# Mutating an antibody Fv against a Bradyrhizobium DUF1330 protein

The target was a DUF1330 domain-containing protein from Bradyrhizobium jicamae, possibly a single domain of it. The site spanned neighboring strands and their adjoining loops and helices.

Target sequence: MPKGYFLSEVDVANTEAYEAYRTRVLPTVEKFGGRFLVRGGQPQAIEGGGFANRVIVIEFDSPEQVMAWYNCSEYQAIVPIRHANAITRAACLIGA

Starting Fv: VH: EVQLVESGGGLVQPGGSLRLSCAASGYTLNNDFMNWVRQAPGKGLEWVGMITTQYDITRYNQKFKDRFTISVDKSKNTLYLQMNSLRAEDTAVYYCARLVVRRDGKALAYWGQGTLVTVSS VL: DIQMTQSPSSLSASVGDRVTITCRASKTIDDDLAWYQQKPGKAPKLLIYSADNLQSGVPSRFSGSGSGTDFTLTISSLQPEDFATYYCQQYYSLPYTFGQGTKVEIK

A model of the two together, with the target as the first chain:
Amino acid sequence: MPKGYFLSEVDVANTEAYEAYRTRVLPTVEKFGGRFLVRGGQPQAIEGGGFANRVIVIEFDSPEQVMAWYNCSEYQAIVPIRHANAITRAACLIGA
Amino acid sequence: EVQLVESGGGLVQPGGSLRLSCAASGYTLNNDFMNWVRQAPGKGLEWVGMITTQYDITRYNQKFKDRFTISVDKSKNTLYLQMNSLRAEDTAVYYCARLVVRRDGKALAYWGQGTLVTVSS
Amino acid sequence: DIQMTQSPSSLSASVGDRVTITCRASKTIDDDLAWYQQKPGKAPKLLIYSADNLQSGVPSRFSGSGSGTDFTLTISSLQPEDFATYYCQQYYSLPYTFGQGTKVEIK
């Protein structure tokens, strides 16, 4: 069964608020069995450019579990903090 | 090339209102941190507020809360500052500025030329 | 709010002098600090970001150092075009705040 991955690119305007968000997001991910594979990553462009300055990759047991976590009430309660203090694009990926 | 051009400054009486514009060119205001910064004559720089254009979410310096509103019209690629209940201490040059986020940091890297607002009776 | 305190508020110097300006934050801001130069009637111009990274196109005589709460801008050999007002600015948290400025004048 393929794993599920949450991929996120984040540019942060308010470091303090974002750090508080990062602390609060961790237990929500753990509750759904998620594992951070990349948390910031310091992307260094090789080709194409346009990468955000932070990349997040979280592995879950399935793509359905990614969406269950994303839509859970605990995570959705802190999403407004991220939206107000950062610019993000994010996707759910199916593992190989 | 990225350019920001403010307009709409002028003379206004105390208690009045004024809307400033910042026309952006060389990029599209889709996913940006756009800021207003002001400077009273002979004084330092003061951050007014910011809008994230991704969700049009605004953040303000507390001293301007409820009097100033930042908005964006993406179809015109233009940032706005609506100023209400103006006071003499609001007299300043108002700049729009773009926060650029890079791999090794961020900064207000692009500034407009500023537009002067004078509040006097 | 994070207060940024610059020192000195003004200084007089001659062409060729080494100039040092300090900036202190009221709490740690890691390296989330920028330096700007402003000439009369002009918008601020970014010099340094992330405490010690030189903005593209800025002469190498400008340098920044520090982290946490104490930061320094250095001009190694002052040139005639460097007479201006300099501001530090933190971007660790909102509201963004600036130092009060340091005016560098010709002696």

Initially, the heavy chain covered Asp11 to Ala13, Asn53 and the stretch from His83 to Thr88, while the light chain met Ala13 to Glu16. Binder residues are labeled heavy or light and numbered sequentially along each chain, not by an antibody scheme; unlabeled residues belong to the target.

All structures and binding changes here were computer predictions, not laboratory observations. Each round was built on and compared with the baseline, the best design up to that point.

## Round 1: heavy isoleucine 57 to phenylalanine and leucine 99 to tryptophan; light tyrosine 92 to isoleucine and serine 93 to phenylalanine

Heavy Ile57 packed against His83 and Ala84, heavy Leu99 against Ala13, light Tyr92 against Thr15 and Glu16, and light Ser93 against Glu16. Predicted affinity was far lower, with no reliable binding pose. The added rings may have crowded the interface, but no single mutation could be blamed.

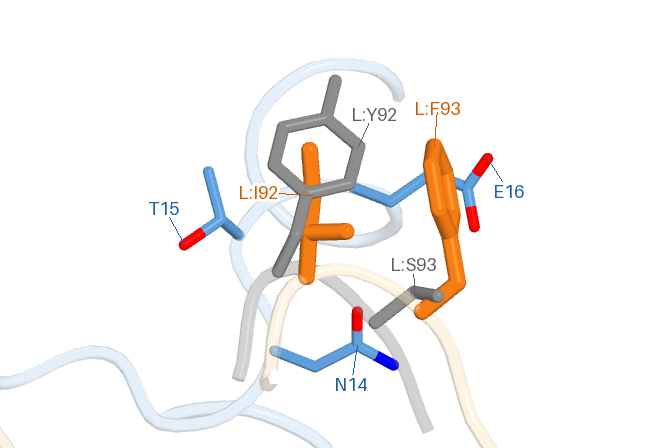
Light tyrosine 92 to isoleucine and serine 93 to phenylalanine, overlaid on the baseline pose near Asn14, Thr15 and Glu16, with old side chains gray, new ones orange and target residues blue. These views use one predicted model apiece and draw its polar contacts as dashes; some don't hold up in repeat predictions, and the text doesn't count them.

## Round 2: light serine 93 to leucine

Light Ser93 lay against Glu16. This mutation alone left predicted affinity far lower and the pose uncertain. A branched hydrocarbon probably suited the charged neighbor less than a small hydroxyl did.

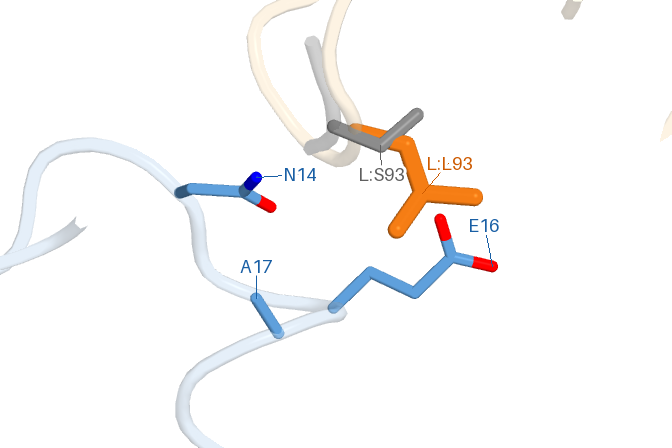
Light serine 93 to leucine, overlaid on the baseline pose near Asn14, Glu16 and Ala17.

## Round 3: heavy glutamine 54 to arginine, tyrosine 55 to arginine, valine 100 to isoleucine and leucine 108 to phenylalanine

Heavy Gln54 touched Ile87 and hydrogen-bonded to the Thr88 backbone, and heavy Tyr55 rested on His83. Heavy Val100 and Leu108 had no lasting target contact. The variant had far lower predicted affinity and no dependable pose. Adjacent positive charges or disturbed loop packing might have been responsible.

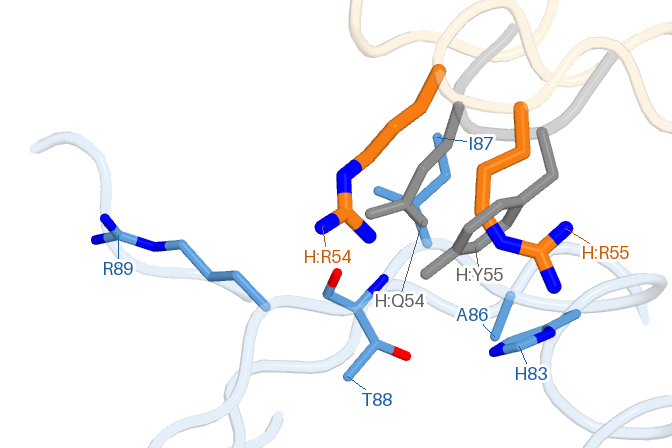
Heavy glutamine 54 and tyrosine 55 to arginine, overlaid on the baseline pose near His83, Ile87 and Thr88.

## Round 4: light tyrosine 91 to serine

Light Tyr91 only grazed Ala13 and Thr15. Predicted affinity was higher, and the mutation entered the baseline. Serine made the same marginal contacts, so these did not explain the gain.

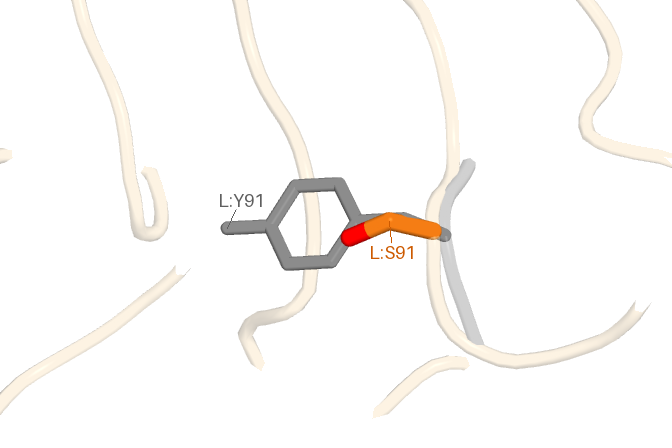
Light tyrosine 91 to serine, with no target residue close enough to draw.

## Round 5: light tyrosine 92 to leucine

Light Tyr92 packed on Thr15 and Glu16 and formed backbone-to-backbone hydrogen bonds with them. Predicted affinity came out lower. Leucine kept those bonds but lost the Glu16 packing, and although light Ser93 gained a bond to Glu16, light Asp32 lost its bond to Thr15. The broad ring probably covered this helix better.

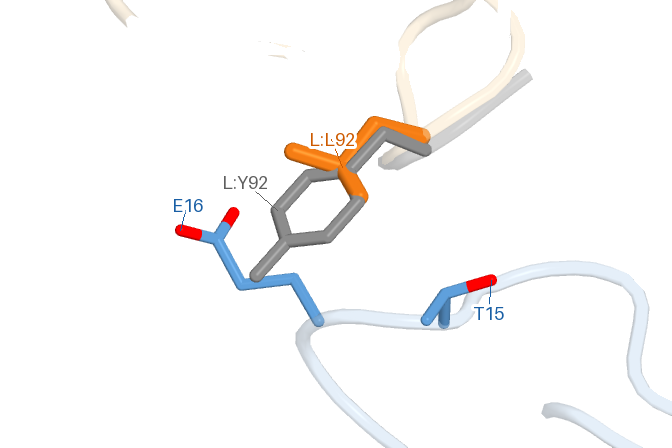
Light tyrosine 92 to leucine beside Thr15 and Glu16.

## Round 6: heavy threonine 52 to proline

Heavy Thr52 brushed His83 and Ala84. The mutation lowered predicted affinity. Proline did pack on Ala84, but heavy Val101 slipped off Asn53, and proline's rigid backbone may have strained its own loop.

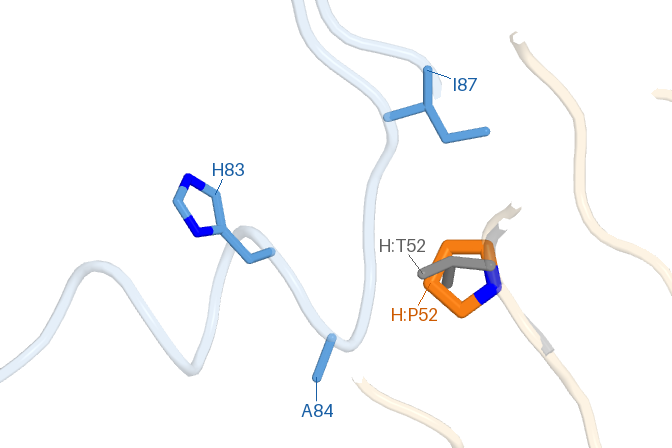
Heavy threonine 52 to proline near His83, Ala84 and Ile87.

## Round 7: heavy tyrosine 55 to phenylalanine, isoleucine 57 to valine and valine 101 to leucine; light tyrosine 96 to glycine

Heavy Tyr55 touched His83, heavy Ile57 touched His83 and Ala84, and heavy Val101 touched Asp11 and Asn53. Light Tyr96 hydrogen-bonded to the Ala13 backbone. Together the mutations gave far lower predicted affinity.

Heavy Phe55 stayed on His83, heavy Val57 kept only Ala84, and heavy Leu101 spread across Asp11, Val12, Ala13 and Ile87. Light Gly96 made no steady contact, and heavy Met50 left Ala13. Opening the pocket around Ala13 was a plausible cause, though not an isolated one.

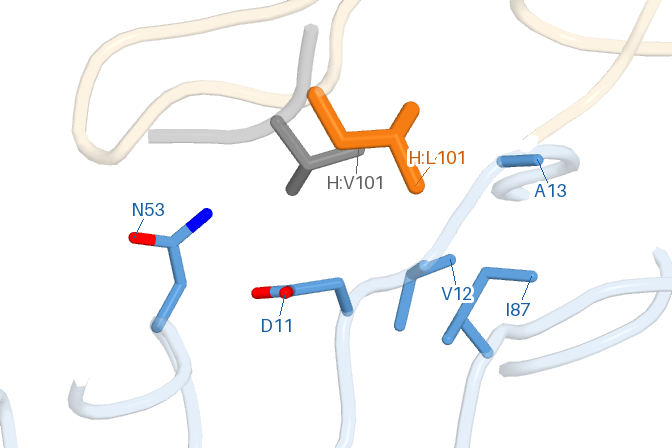
Heavy valine 101 to leucine among Asp11, Val12, Ala13, Asn53 and Ile87.

## Round 8: heavy threonine 52 to isoleucine

Heavy Thr52 still made only glancing contact with His83 and Ala84. Predicted affinity rose, making this the new baseline. Isoleucine packed against Ala84, Asn85 and Ile87, and heavy Arg59 gained a hydrogen bond to the Ala84 backbone. The larger nonpolar side chain probably filled a gap without proline's backbone constraint.

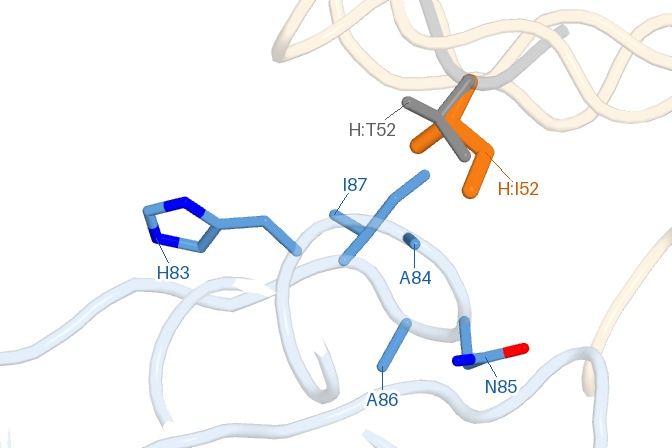
Heavy threonine 52 to isoleucine against the stretch from His83 to Ile87.

## Round 9: light aspartate 32 to glutamate

Light Asp32 hydrogen-bonded to Thr15. Predicted affinity was essentially unchanged, so aspartate stayed. Glutamate kept the bond and added packing on Thr15, perhaps offset by its greater flexibility.

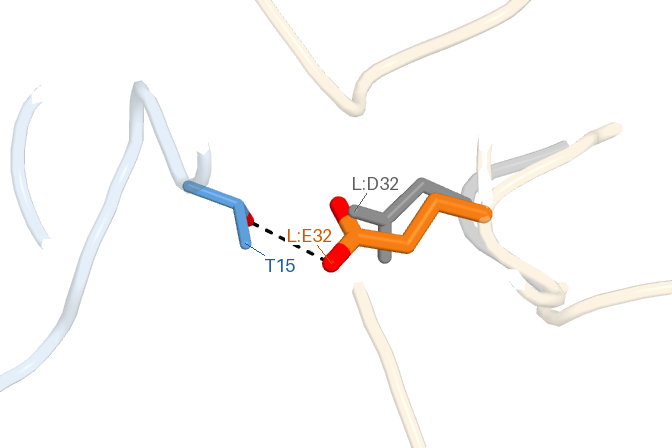
Light aspartate 32 to glutamate beside Thr15.

## Round 10: light serine 93 to tyrosine

Light Ser93 sat against Glu16. With tyrosine, predicted affinity was lower. The ring also packed on Glu16, but the salt bridge from light Lys27 to that residue disappeared, suggesting that bulk here disrupted the charge pairing.

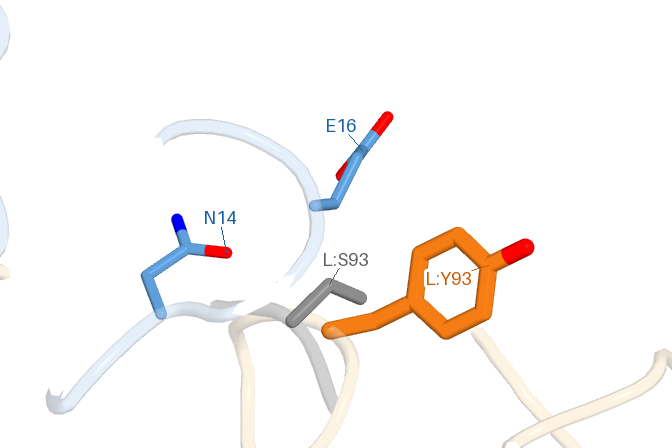
Light serine 93 to tyrosine near Asn14 and Glu16.

## Round 11: heavy arginine 59 to tyrosine

Heavy Arg59 hydrogen-bonded to Asn85 and the Ala84 backbone. Predicted affinity fell far below the baseline. Tyrosine retained only the Asn85 bond, and its stiff, bulky ring may have fitted this helix end poorly.

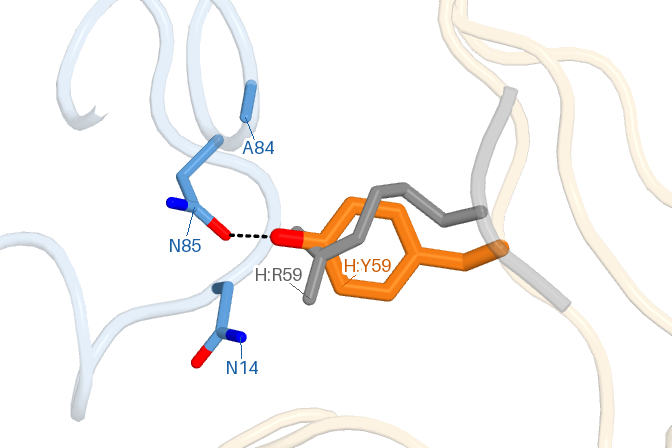
Heavy arginine 59 to tyrosine near Asn14, Ala84 and Asn85.

## Round 12: heavy arginine 59 to glycine and arginine 103 to glutamate; light serine 93 to tryptophan and tyrosine 96 to proline

Heavy Arg59 bonded to Ala84 and Asn85, while heavy Arg103 packed on Pro43 and bonded to its backbone. Light Ser93 touched Glu16, and light Tyr96 bonded to the Ala13 backbone. The result was far lower predicted affinity, without a trustworthy pose. Bulk at light 93 had already been unfavorable alone, but any of the mutations could have contributed.

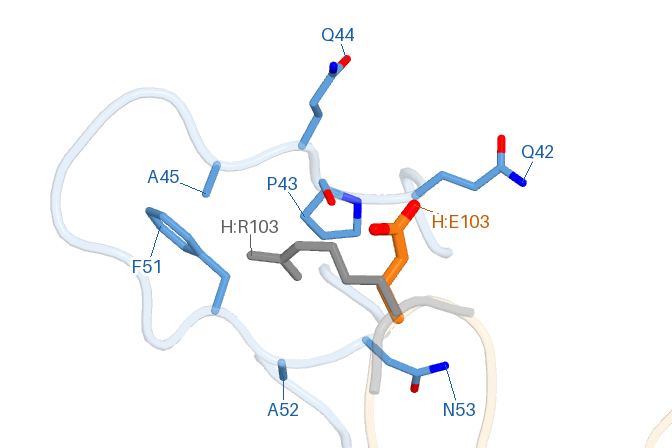
Heavy arginine 103 to glutamate, overlaid on the baseline pose near Gln42, Pro43, Gln44 and Asn53.

## Round 13: heavy asparagine 31 to proline, glutamine 54 to arginine, tyrosine 55 to asparagine and arginine 59 to serine

Heavy Asn31 and Gln54 touched Ile87, the latter also bonding to the Thr88 backbone. Heavy Tyr55 lay on His83, and heavy Arg59 bonded to Ala84 and Asn85. Predicted affinity was higher, and the whole set joined the baseline.

Heavy Pro31 stayed on Ile87. Heavy Arg54 kept the glutamine's contacts and added packing on Thr88, while heavy Asn55 hydrogen-bonded to the His83 backbone. Heavy Ser59 merely skimmed Ala84, so the arginine's bonds appeared dispensable in this setting. Heavy Ile52 shifted from Ile87 to Ala86, and heavy Val101 gained a backbone bond to Asn53. A closer fit along this stretch may have helped, but the credit could not be divided.

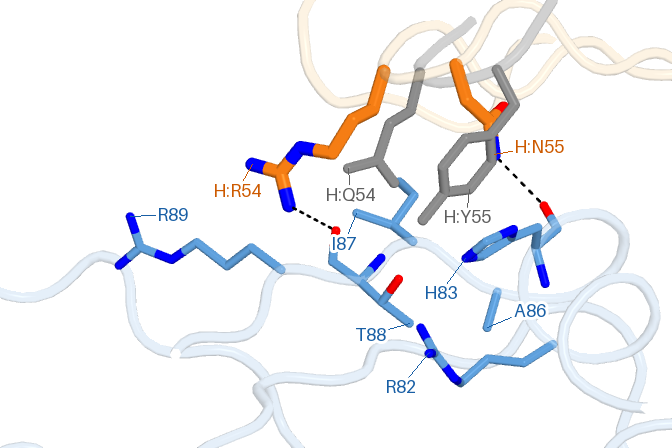
Heavy glutamine 54 to arginine and tyrosine 55 to asparagine near His83, Ile87 and Thr88.

## Round 14: heavy leucine 99 to tyrosine

Heavy Leu99 packed against Ala13. Predicted affinity dropped. Tyrosine still touched Ala13, but heavy Arg54 lost its packing on Ile87 and Thr88, and heavy Ile52 moved back to Ile87. The larger ring may have nudged the binder out of position.

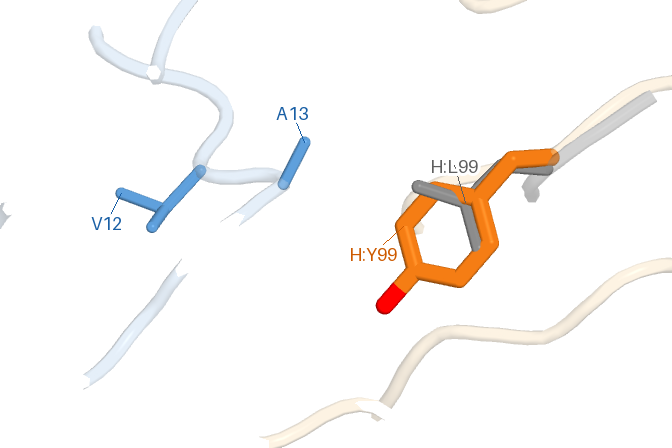
Heavy leucine 99 to tyrosine beside Val12 and Ala13.

## Round 15: heavy leucine 99 to glutamine

The baseline's heavy Leu99 rested on Ala13. Glutamine gave far lower predicted affinity. It hardly reached Ala13, and heavy Arg54 again lost its packing. A polar amide was probably a poor partner for alanine's methyl group.

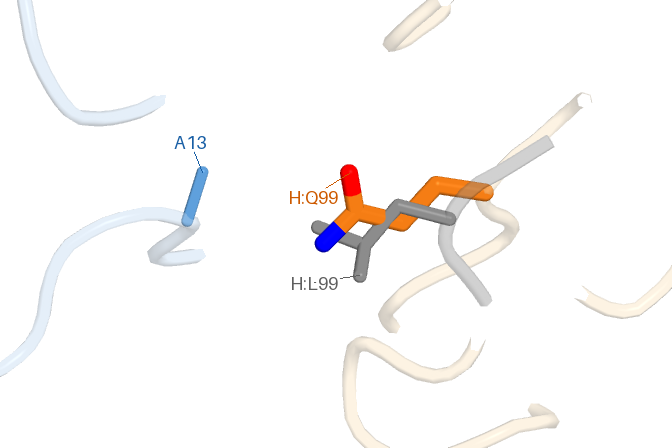
Heavy leucine 99 to glutamine beside Ala13.

## Round 16: light aspartate 32 to asparagine

Light Asp32 held its hydrogen bond to Thr15. Predicted affinity stayed about level, and the mutation was not kept. Asparagine lost the bond and scarcely touched Thr15, implying that neither bond nor charge mattered much.

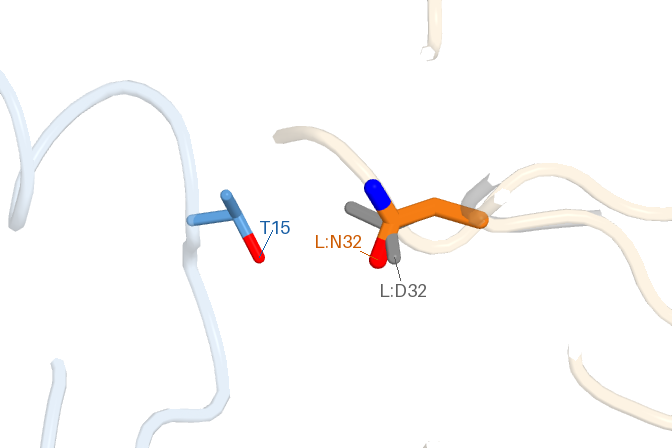
Light aspartate 32 to asparagine beside Thr15.

## The final design

The best design came from round 13. It combined light Ser91 with heavy Pro31, Ile52, Arg54, Asn55 and Ser59, and had a confidently modeled interface and far higher predicted affinity than the start.

Final Fv: VH: EVQLVESGGGLVQPGGSLRLSCAASGYTLNPDFMNWVRQAPGKGLEWVGMIITRNDITSYNQKFKDRFTISVDKSKNTLYLQMNSLRAEDTAVYYCARLVVRRDGKALAYWGQGTLVTVSS VL: DIQMTQSPSSLSASVGDRVTITCRASKTIDDDLAWYQQKPGKAPKLLIYSADNLQSGVPSRFSGSGSGTDFTLTISSLQPEDFATYYCQQSYSLPYTFGQGTKVEIK

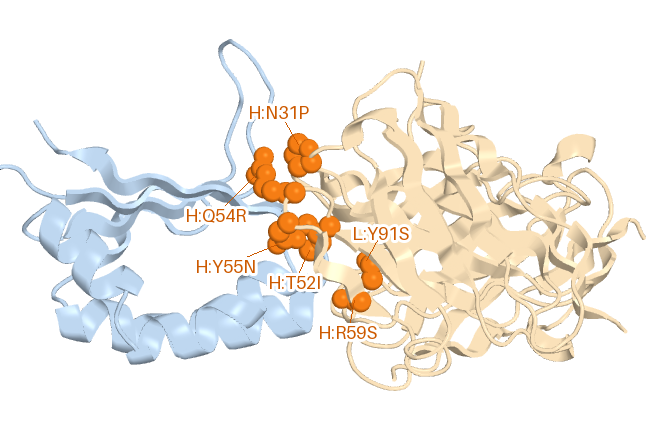
The final complex, with the target pale blue, the binder pale orange and side chains that differ from the start as orange spheres.

## What this target wanted from a binder

The predictions favored a snug, largely nonpolar pocket around Ala13, formed by heavy Phe33, Met50 and Leu99, with light Tyr96 bonding to the target backbone. At heavy 99, leucine beat both a larger ring and a polar amide. Every variant lacking light Tyr96 fared poorly, though each carried other mutations.

Along His83 to Thr88, they favored nonpolar packing from heavy Ile52, alongside heavy Ile57, and backbone hydrogen bonds from heavy Arg54 and Asn55. The last two were supported only as a set with heavy Pro31 and Ser59. Proline at heavy 52 and tyrosine at heavy 59 were choices to avoid.

At Thr15 and Glu16, they favored the aromatic light Tyr92, a small light Ser93 and an intact salt bridge from light Lys27. Light 91 did better with serine than tyrosine, and light 32 accepted aspartate, glutamate or asparagine. Bulk at light 93 was consistently unfavorable.